# Side-chain swaps in a nanobody designed against the NrdR ATP-cone domain

The target was the ATP-cone domain of NrdR, a transcriptional repressor from Synechococcus sp. The site was a mostly helical surface on which exposed leucines lay among glutamates and glutamines.

Target sequence: ITVVKRSGTRETFSRSKLLTGLVRACEKTGLETNRLELLVEEIELQLQQRNQKEITSQQLGDLVLEELGDLSEVAYVRFASVYGKFSGISD

Starting nanobody (VHH, 121 residues): QVQLVESGGGLVQAGGSLRLSCAASGFVFDIEITTWYRQAPGKEREWVAAINLTTDSTHYADSVKGRFTISRDNAKNTVYLQMNSLKPEDTAVYYCNVKEFLSPSSRESYWGQGTQVTVSA

A model of the two together, with the target as the first chain:
């Protein structure tokens, strides 16, 4: 699946890039990397349910925020404020 | 409607073992993630382990890694949590949670009623 950024730039979705961004955003939140790996798998499953080959970085960020909201309010706020509505795939 | 039934809880001495089961019935369309959580009195619910039923990948909280093993039996629509080397701090009500990811804007989450695990010193 392809991620379309705010700039219009397109890149292939990267599990490792998403995980790296999540680890950084969730520092000092108490969330373990193992739990973030599960979150990435949850996001991948949601992307697989799409019949579209593209997703905006905002849409991806919204999926991540929804899952983070179930895990930790602190992580949710940090992700939302540091990365806006993007998935933590940092440019 | 999906119904989840946890079983296998009980009283066990420290160092002992238990195997929990999470059996799913009803309209089970596309179960994708089964997760175990636990909650001790006065504490927040804590993630324990999960299995991705599409890939068979497993994930564990640091507090249980190496002691607990999650597995599945597809023929029985059942996910198991094998708990070894149990400690008093593992005492909690254990819940299973099932997630279905049906579309980009839709996910369903189902909870069981829980099973009590008590580990005595």

All structures and outcomes described here were computed predictions, and none was tested experimentally. Residues were numbered sequentially along each chain, not by an antibody scheme.

## Round 1: K99->R

Binder K99, in CDR3, formed salt bridges with target E42 and E67 but lay close to the like charge of target R35. Predicted binding was enhanced by the swap to arginine, which was carried forward.

R99 kept both bridges and was no longer close to R35, suggesting that its broad guanidinium group reached the acids with less repulsion. Elsewhere, binder E32 lost a hydrogen bond to target Q49, and binder R107 stopped packing against target E67.

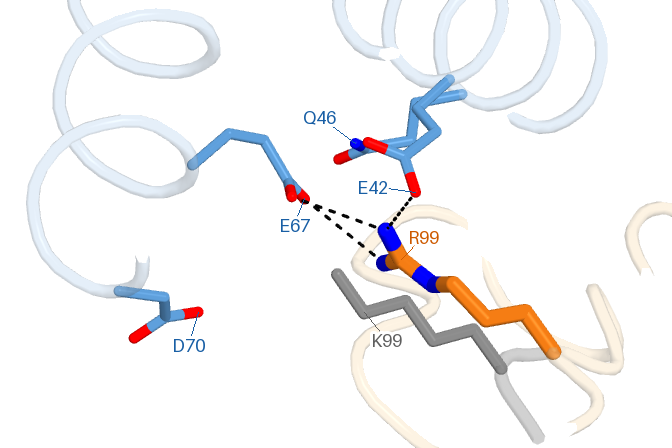
K99->R with target E42, Q46, E67 and D70, showing the old side chain in gray, the new one in orange and target residues in blue. Only one of the repeated predictions is pictured each time, with dashes for its possible hydrogen bonds; the discussion ignores those that don't recur across predictions.

## Round 2: R107->F

Binder R107, further along CDR3, formed a salt bridge with target D70. For the phenylalanine variant, computed affinity declined sharply, and arginine stayed.

No reliable bound pose emerged. An uncharged ring was probably a poor partner for this acidic edge of the site.

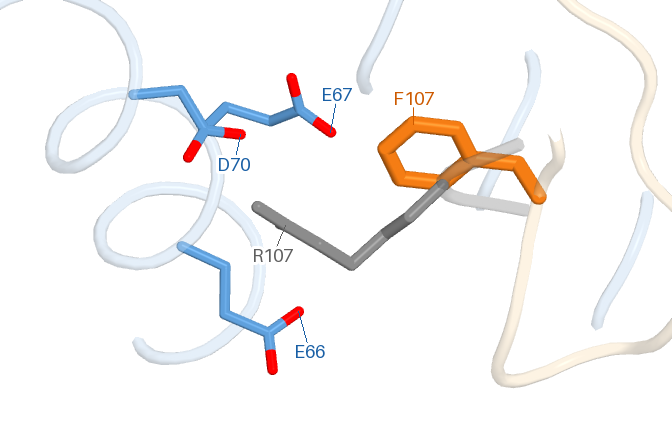
R107->F laid onto the earlier design's pose, with target E66, E67 and D70.

## Round 3: E32->D/F101->L

Binder E32 in CDR1 rested against target L45, and binder F101 in CDR3 covered target L45, Q46 and Q49. Modelled binding moved upward relative to the best design so far, and both swaps were kept.

D32 only grazed L45, while L101 lay against target E42, L45 and Q46. Binder T54 and L102 gained contact with L45, and L102 also reached target Q48. The smaller side chains may have let the loops settle closer to the helix, although neither swap could be credited alone.

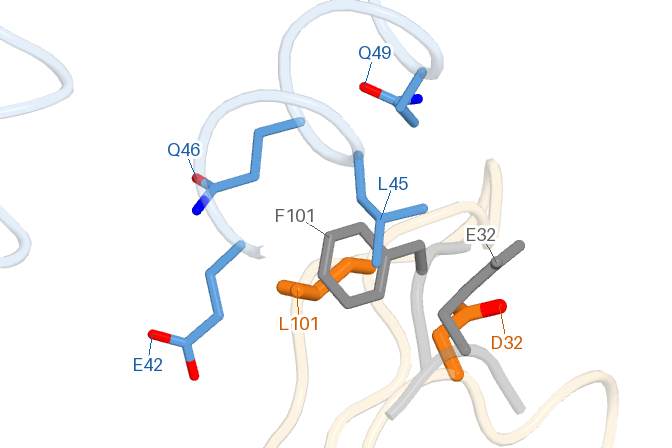
E32->D/F101->L with target E42, L45, Q46 and Q49.

## Round 4: R107->Y

Binder R107 now lay against target E66 and formed a salt bridge with it. In the tyrosine variant, the predicted interaction was greatly weakened, and the swap was dropped.

The variant could not be placed on the target with confidence. Tyrosine's hydroxyl apparently did not make a ring an adequate substitute for a long, positive side chain.

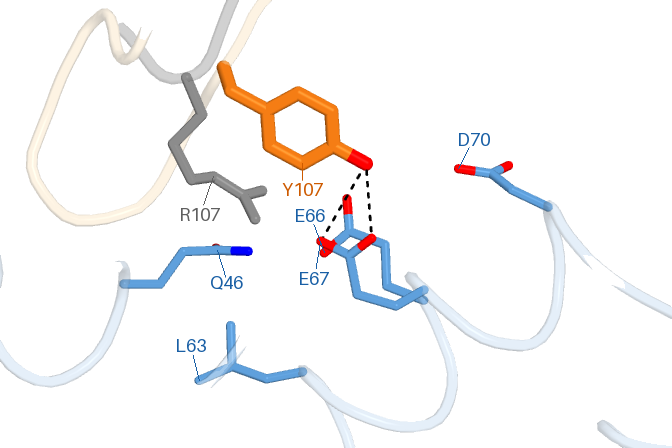
R107->Y with target Q46, L63, E66, E67 and D70.

## Round 5: L101->H

Binder L101 touched target E42, L45 and Q46. When histidine replaced it, binding was expected to weaken, so leucine remained.

H101 leaned on target Q49 instead. Binder D32 gained contact with target L45 and a hydrogen bond to Q49, and binder P104 reached target R50, but binder T54 and L102 lost their contacts from round 3. The more polar ring seemed to shift the loops toward the end of the helix, at the cost of nonpolar packing.

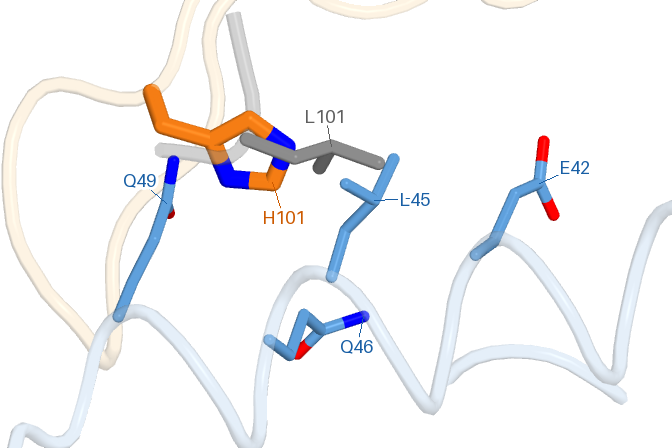
L101->H with target E42, L45, Q46 and Q49.

## Round 6: R99->L/R107->F

Binder R99 paired with target E42 and E67, and binder R107 with target E66. With leucine and phenylalanine in their places, the binder was predicted to fall far short of the best design so far, and both swaps were discarded.

No dependable complex was obtained. Removing two positive charges opposite an acidic patch was the likely cause, but R107->F had been very damaging alone, so the cost of R99->L remained unknown.

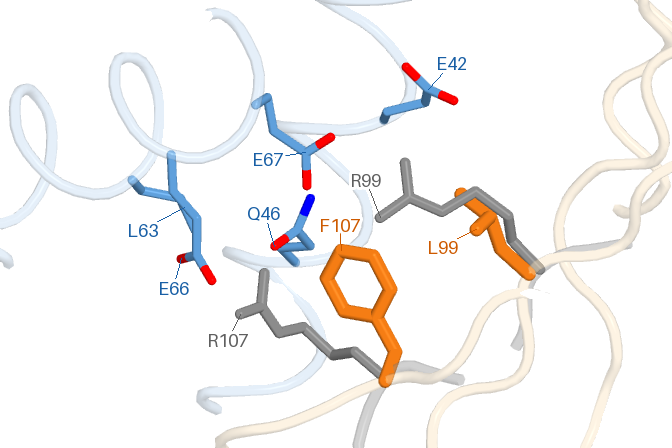
R99->L/R107->F laid onto the earlier design's pose, with target E42, E66 and E67 among the residues drawn.

## Round 7: H59->V

Binder H59, in CDR2, sat against target E37, L38 and E41 and hydrogen-bonded to E41. Predicted binding was greatly diminished by the swap to valine, and histidine was retained.

The binding mode became uncertain. Valine's side chain cannot form that hydrogen bond and was probably too short to cover the same surface.

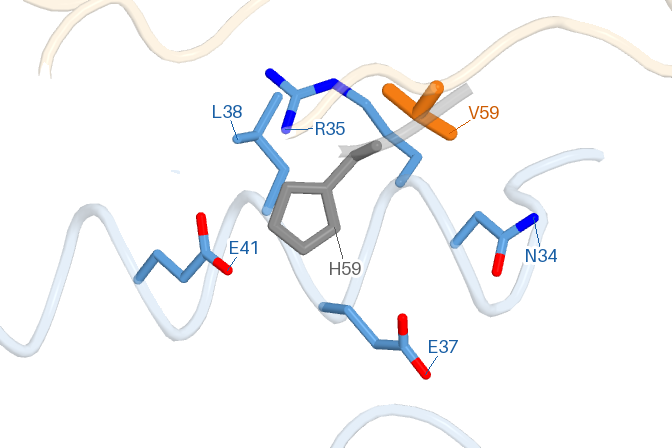
H59->V with target N34, R35, E37, L38 and E41.

## Round 8: L101->D/R107->W

Binder L101 contacted target E42, L45 and Q46, while binder R107 paired with target E66. For this double variant, computed affinity declined steeply, and neither swap was kept.

The variant had no well-defined pose. Aspartate would have brought a negative charge near target E42, and tryptophan removed a positive one near E66, so either could have been responsible.

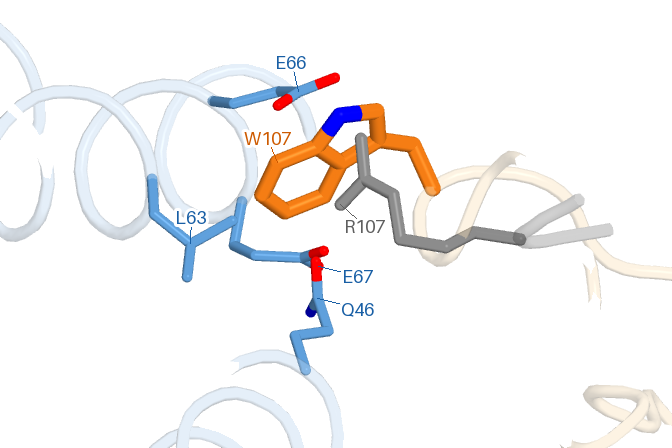
R107->W laid onto the earlier design's pose, with target Q46, L63, E66 and E67.

## Round 9: N52->V/R99->S

Binder N52, in CDR2, hydrogen-bonded to target E41, and binder R99 bridged target E42 and E67. Modelled binding after these swaps moved far below that of the best design so far, which stood unchanged.

No trustworthy placement was found. Both swaps removed partners for target glutamates, a plausible explanation, though their shares could not be separated.

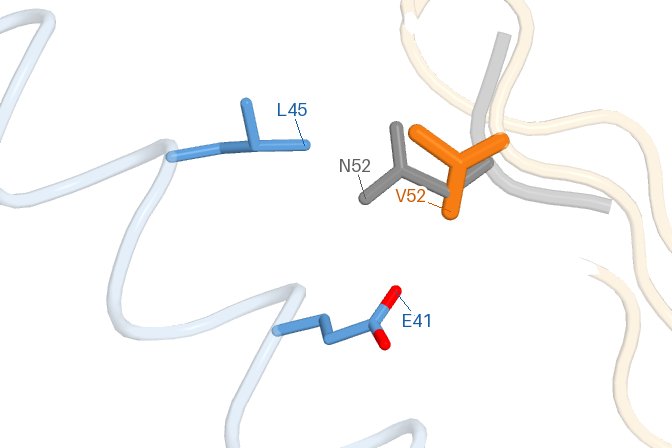
N52->V laid onto the earlier design's pose, with target E41 and L45.

## Round 10: I33->W

Binder I33, in CDR1, touched both L38 and L45 of the target. In the tryptophan variant, the predicted interaction was severely weakened, and isoleucine stayed.

The complex could not be modelled reliably. Although hydrophobic, the indole ring was probably too bulky for the space against the helix.

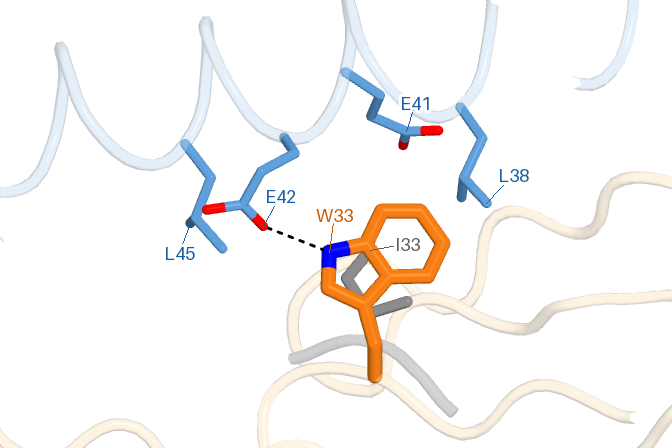
I33->W with target L38, E41, E42 and L45.

## Round 11: T35->F/R107->Y

Binder T35, in CDR1, only brushed target L38, and binder R107 held its salt bridge with target E66. When both became aromatic, binding was expected to weaken greatly, and the pair was rejected.

The pose was unresolved. R107->Y alone had already caused a large loss, so little could be concluded about T35->F.

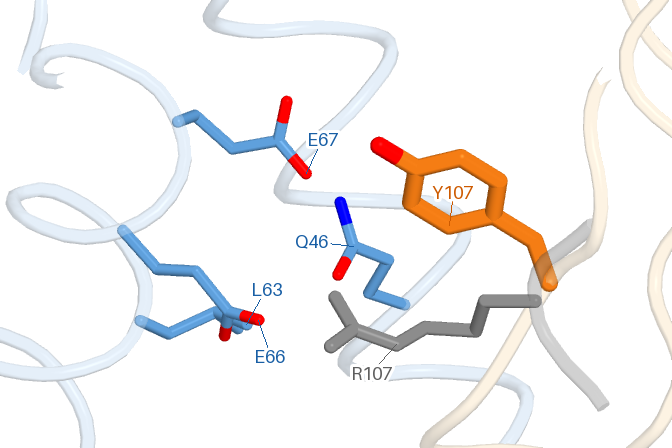
R107->Y laid onto the earlier design's pose, with target Q46, L63, E66 and E67.

## Round 12: I33->V/L101->F

Binder I33 lay against target L38 and L45, and binder L101 against target E42, L45 and Q46. With valine and the original phenylalanine in place, the binder was predicted to underperform the best design so far by a wide margin, and neither swap was adopted.

V33 made only glancing contact with target L38, E42 and L45. F101 kept leucine's partners, but binder L102 lost target L45 and Q48. Valine may have underfilled its space while the ring displaced its neighbour; the two effects were not isolated.

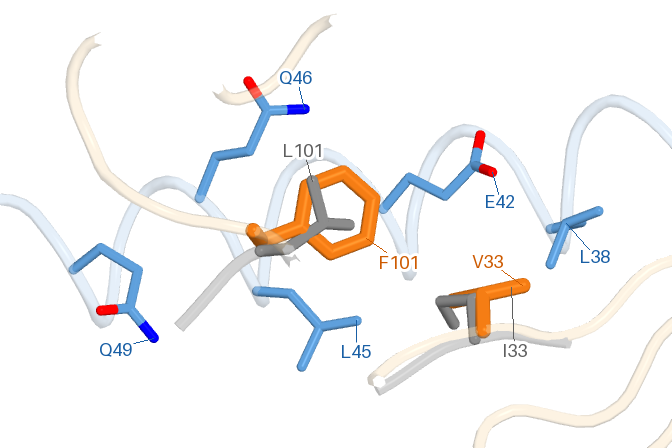
I33->V/L101->F with target L38, E42, L45, Q46 and Q49.

## Round 13: P104->G

Binder P104, in CDR3, scarcely reached target Q49. Predicted binding was enhanced by the swap to glycine, which was carried forward.

G104 touched Q49 just as lightly, and binder R107 lost its salt bridge with target E66, so the contacts did not explain the gain. Removing proline's backbone constraint may have relaxed the loop.

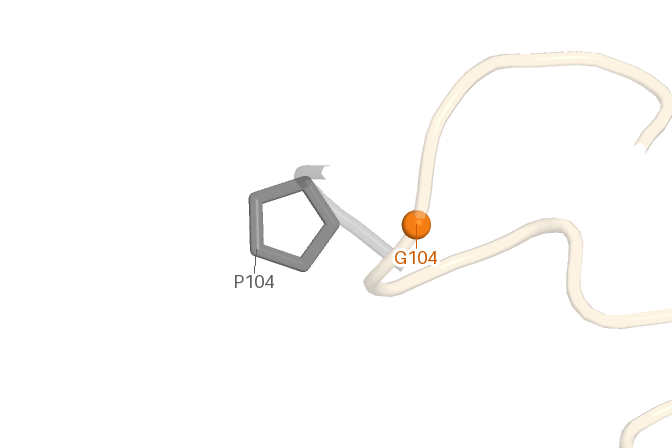
P104->G with the old binder laid onto the new pose and no target residue close enough to be drawn.

## Round 14: E100->P

Binder E100, in CDR3, had no consistent contact with the target. For the proline variant, computed affinity declined, and glutamate was retained.

P100 likewise had no stable partner, but binder T54 and L102 lost target L45, and binder L101 lost target E42. Proline probably acted indirectly, altering the backbone that positioned the contacting residues.

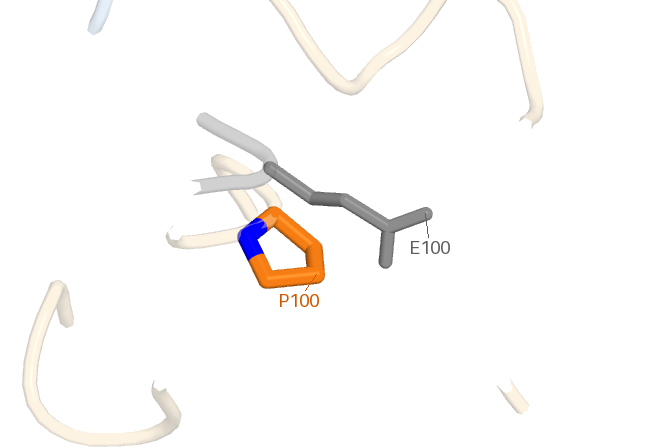
E100->P, with no target residue close enough to be drawn.

## Round 15: T54->G/L101->I

Binder T54, in CDR2, rested on target L45, and binder L101 on target E42, L45 and Q46. Modelled binding moved downward after these swaps, and both were set aside.

G54 made no lasting contact, and I101 kept L45 and Q46 but lost E42. Deleting one side chain and moving the branch point of the other each appeared to thin the packing, and either could have accounted for the loss.

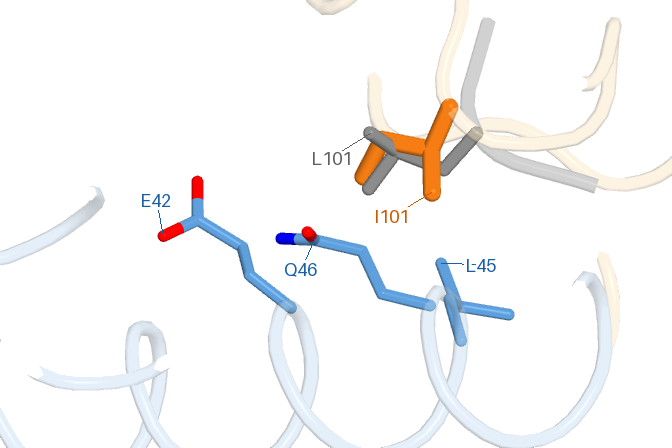
L101->I with target E42, L45 and Q46.

## Round 16: T55->M/G104->H

Binder T55, in CDR2, only skimmed target E41, as binder G104 did target Q49. In this variant the predicted interaction was strengthened, and both swaps were kept.

M55 stretched across target E41, E44 and L45, and binder D32 now packed against L45, while H104 remained marginal at Q49. Methionine's long, flexible side chain suited the leucine and the glutamates' aliphatic stems, making it a plausible contributor, although it was never tried alone.

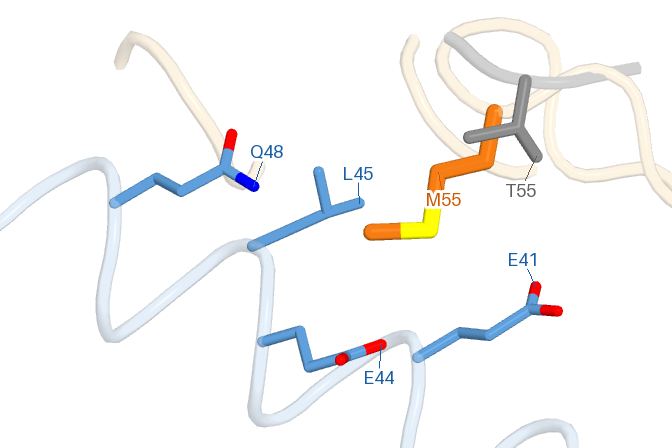
T55->M with target E41, E44, L45 and Q48.

## The final design and what the target favored

The best design overall came from round 16 and carried E32->D/T55->M/K99->R/F101->L/P104->H. It was predicted to bind far better than the starting nanobody, with a confidently modelled interface.

Final sequence: QVQLVESGGGLVQAGGSLRLSCAASGFVFDIDITTWYRQAPGKEREWVAAINLTMDSTHYADSVKGRFTISRDNAKNTVYLQMNSLKPEDTAVYYCNVRELLSHSSRESYWGQGTQVTVSA

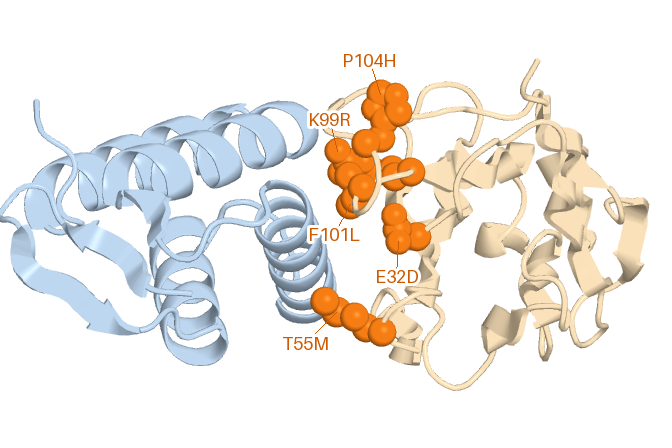
The whole final complex, with the target in pale blue, the binder in pale orange and the side chains that differ from the start as orange spheres.

The predictions favored closely fitted nonpolar side chains over target L38 and L45. Binder I33 spanned both, W47 and A50 covered L38, and M55 and L101 joined T54 and D32 around L45, with L102 beside them on target Q48. The best-performing designs had isoleucine at 33 and leucine at 101.

Around this core, the predictions favored hydrogen-bond donors and positive charges facing the target's acids. Binder N52, S57 and H59 all hydrogen-bonded to target E41, and arginine did better than lysine at binder position 99, between target E42 and E67. Binder R107, whose partners varied between designs, finished paired with target D70 and the backbone of target E66. Binder framework residues Y60 and D62 hydrogen-bonded to target N34 but were never varied.

On the binder, the predictions argued against aromatic rings at 107, tryptophan at 33, valine at 59 and histidine at 101. They also disfavored proline at 100 and 104, even though those CDR3 positions made little or no contact with the target.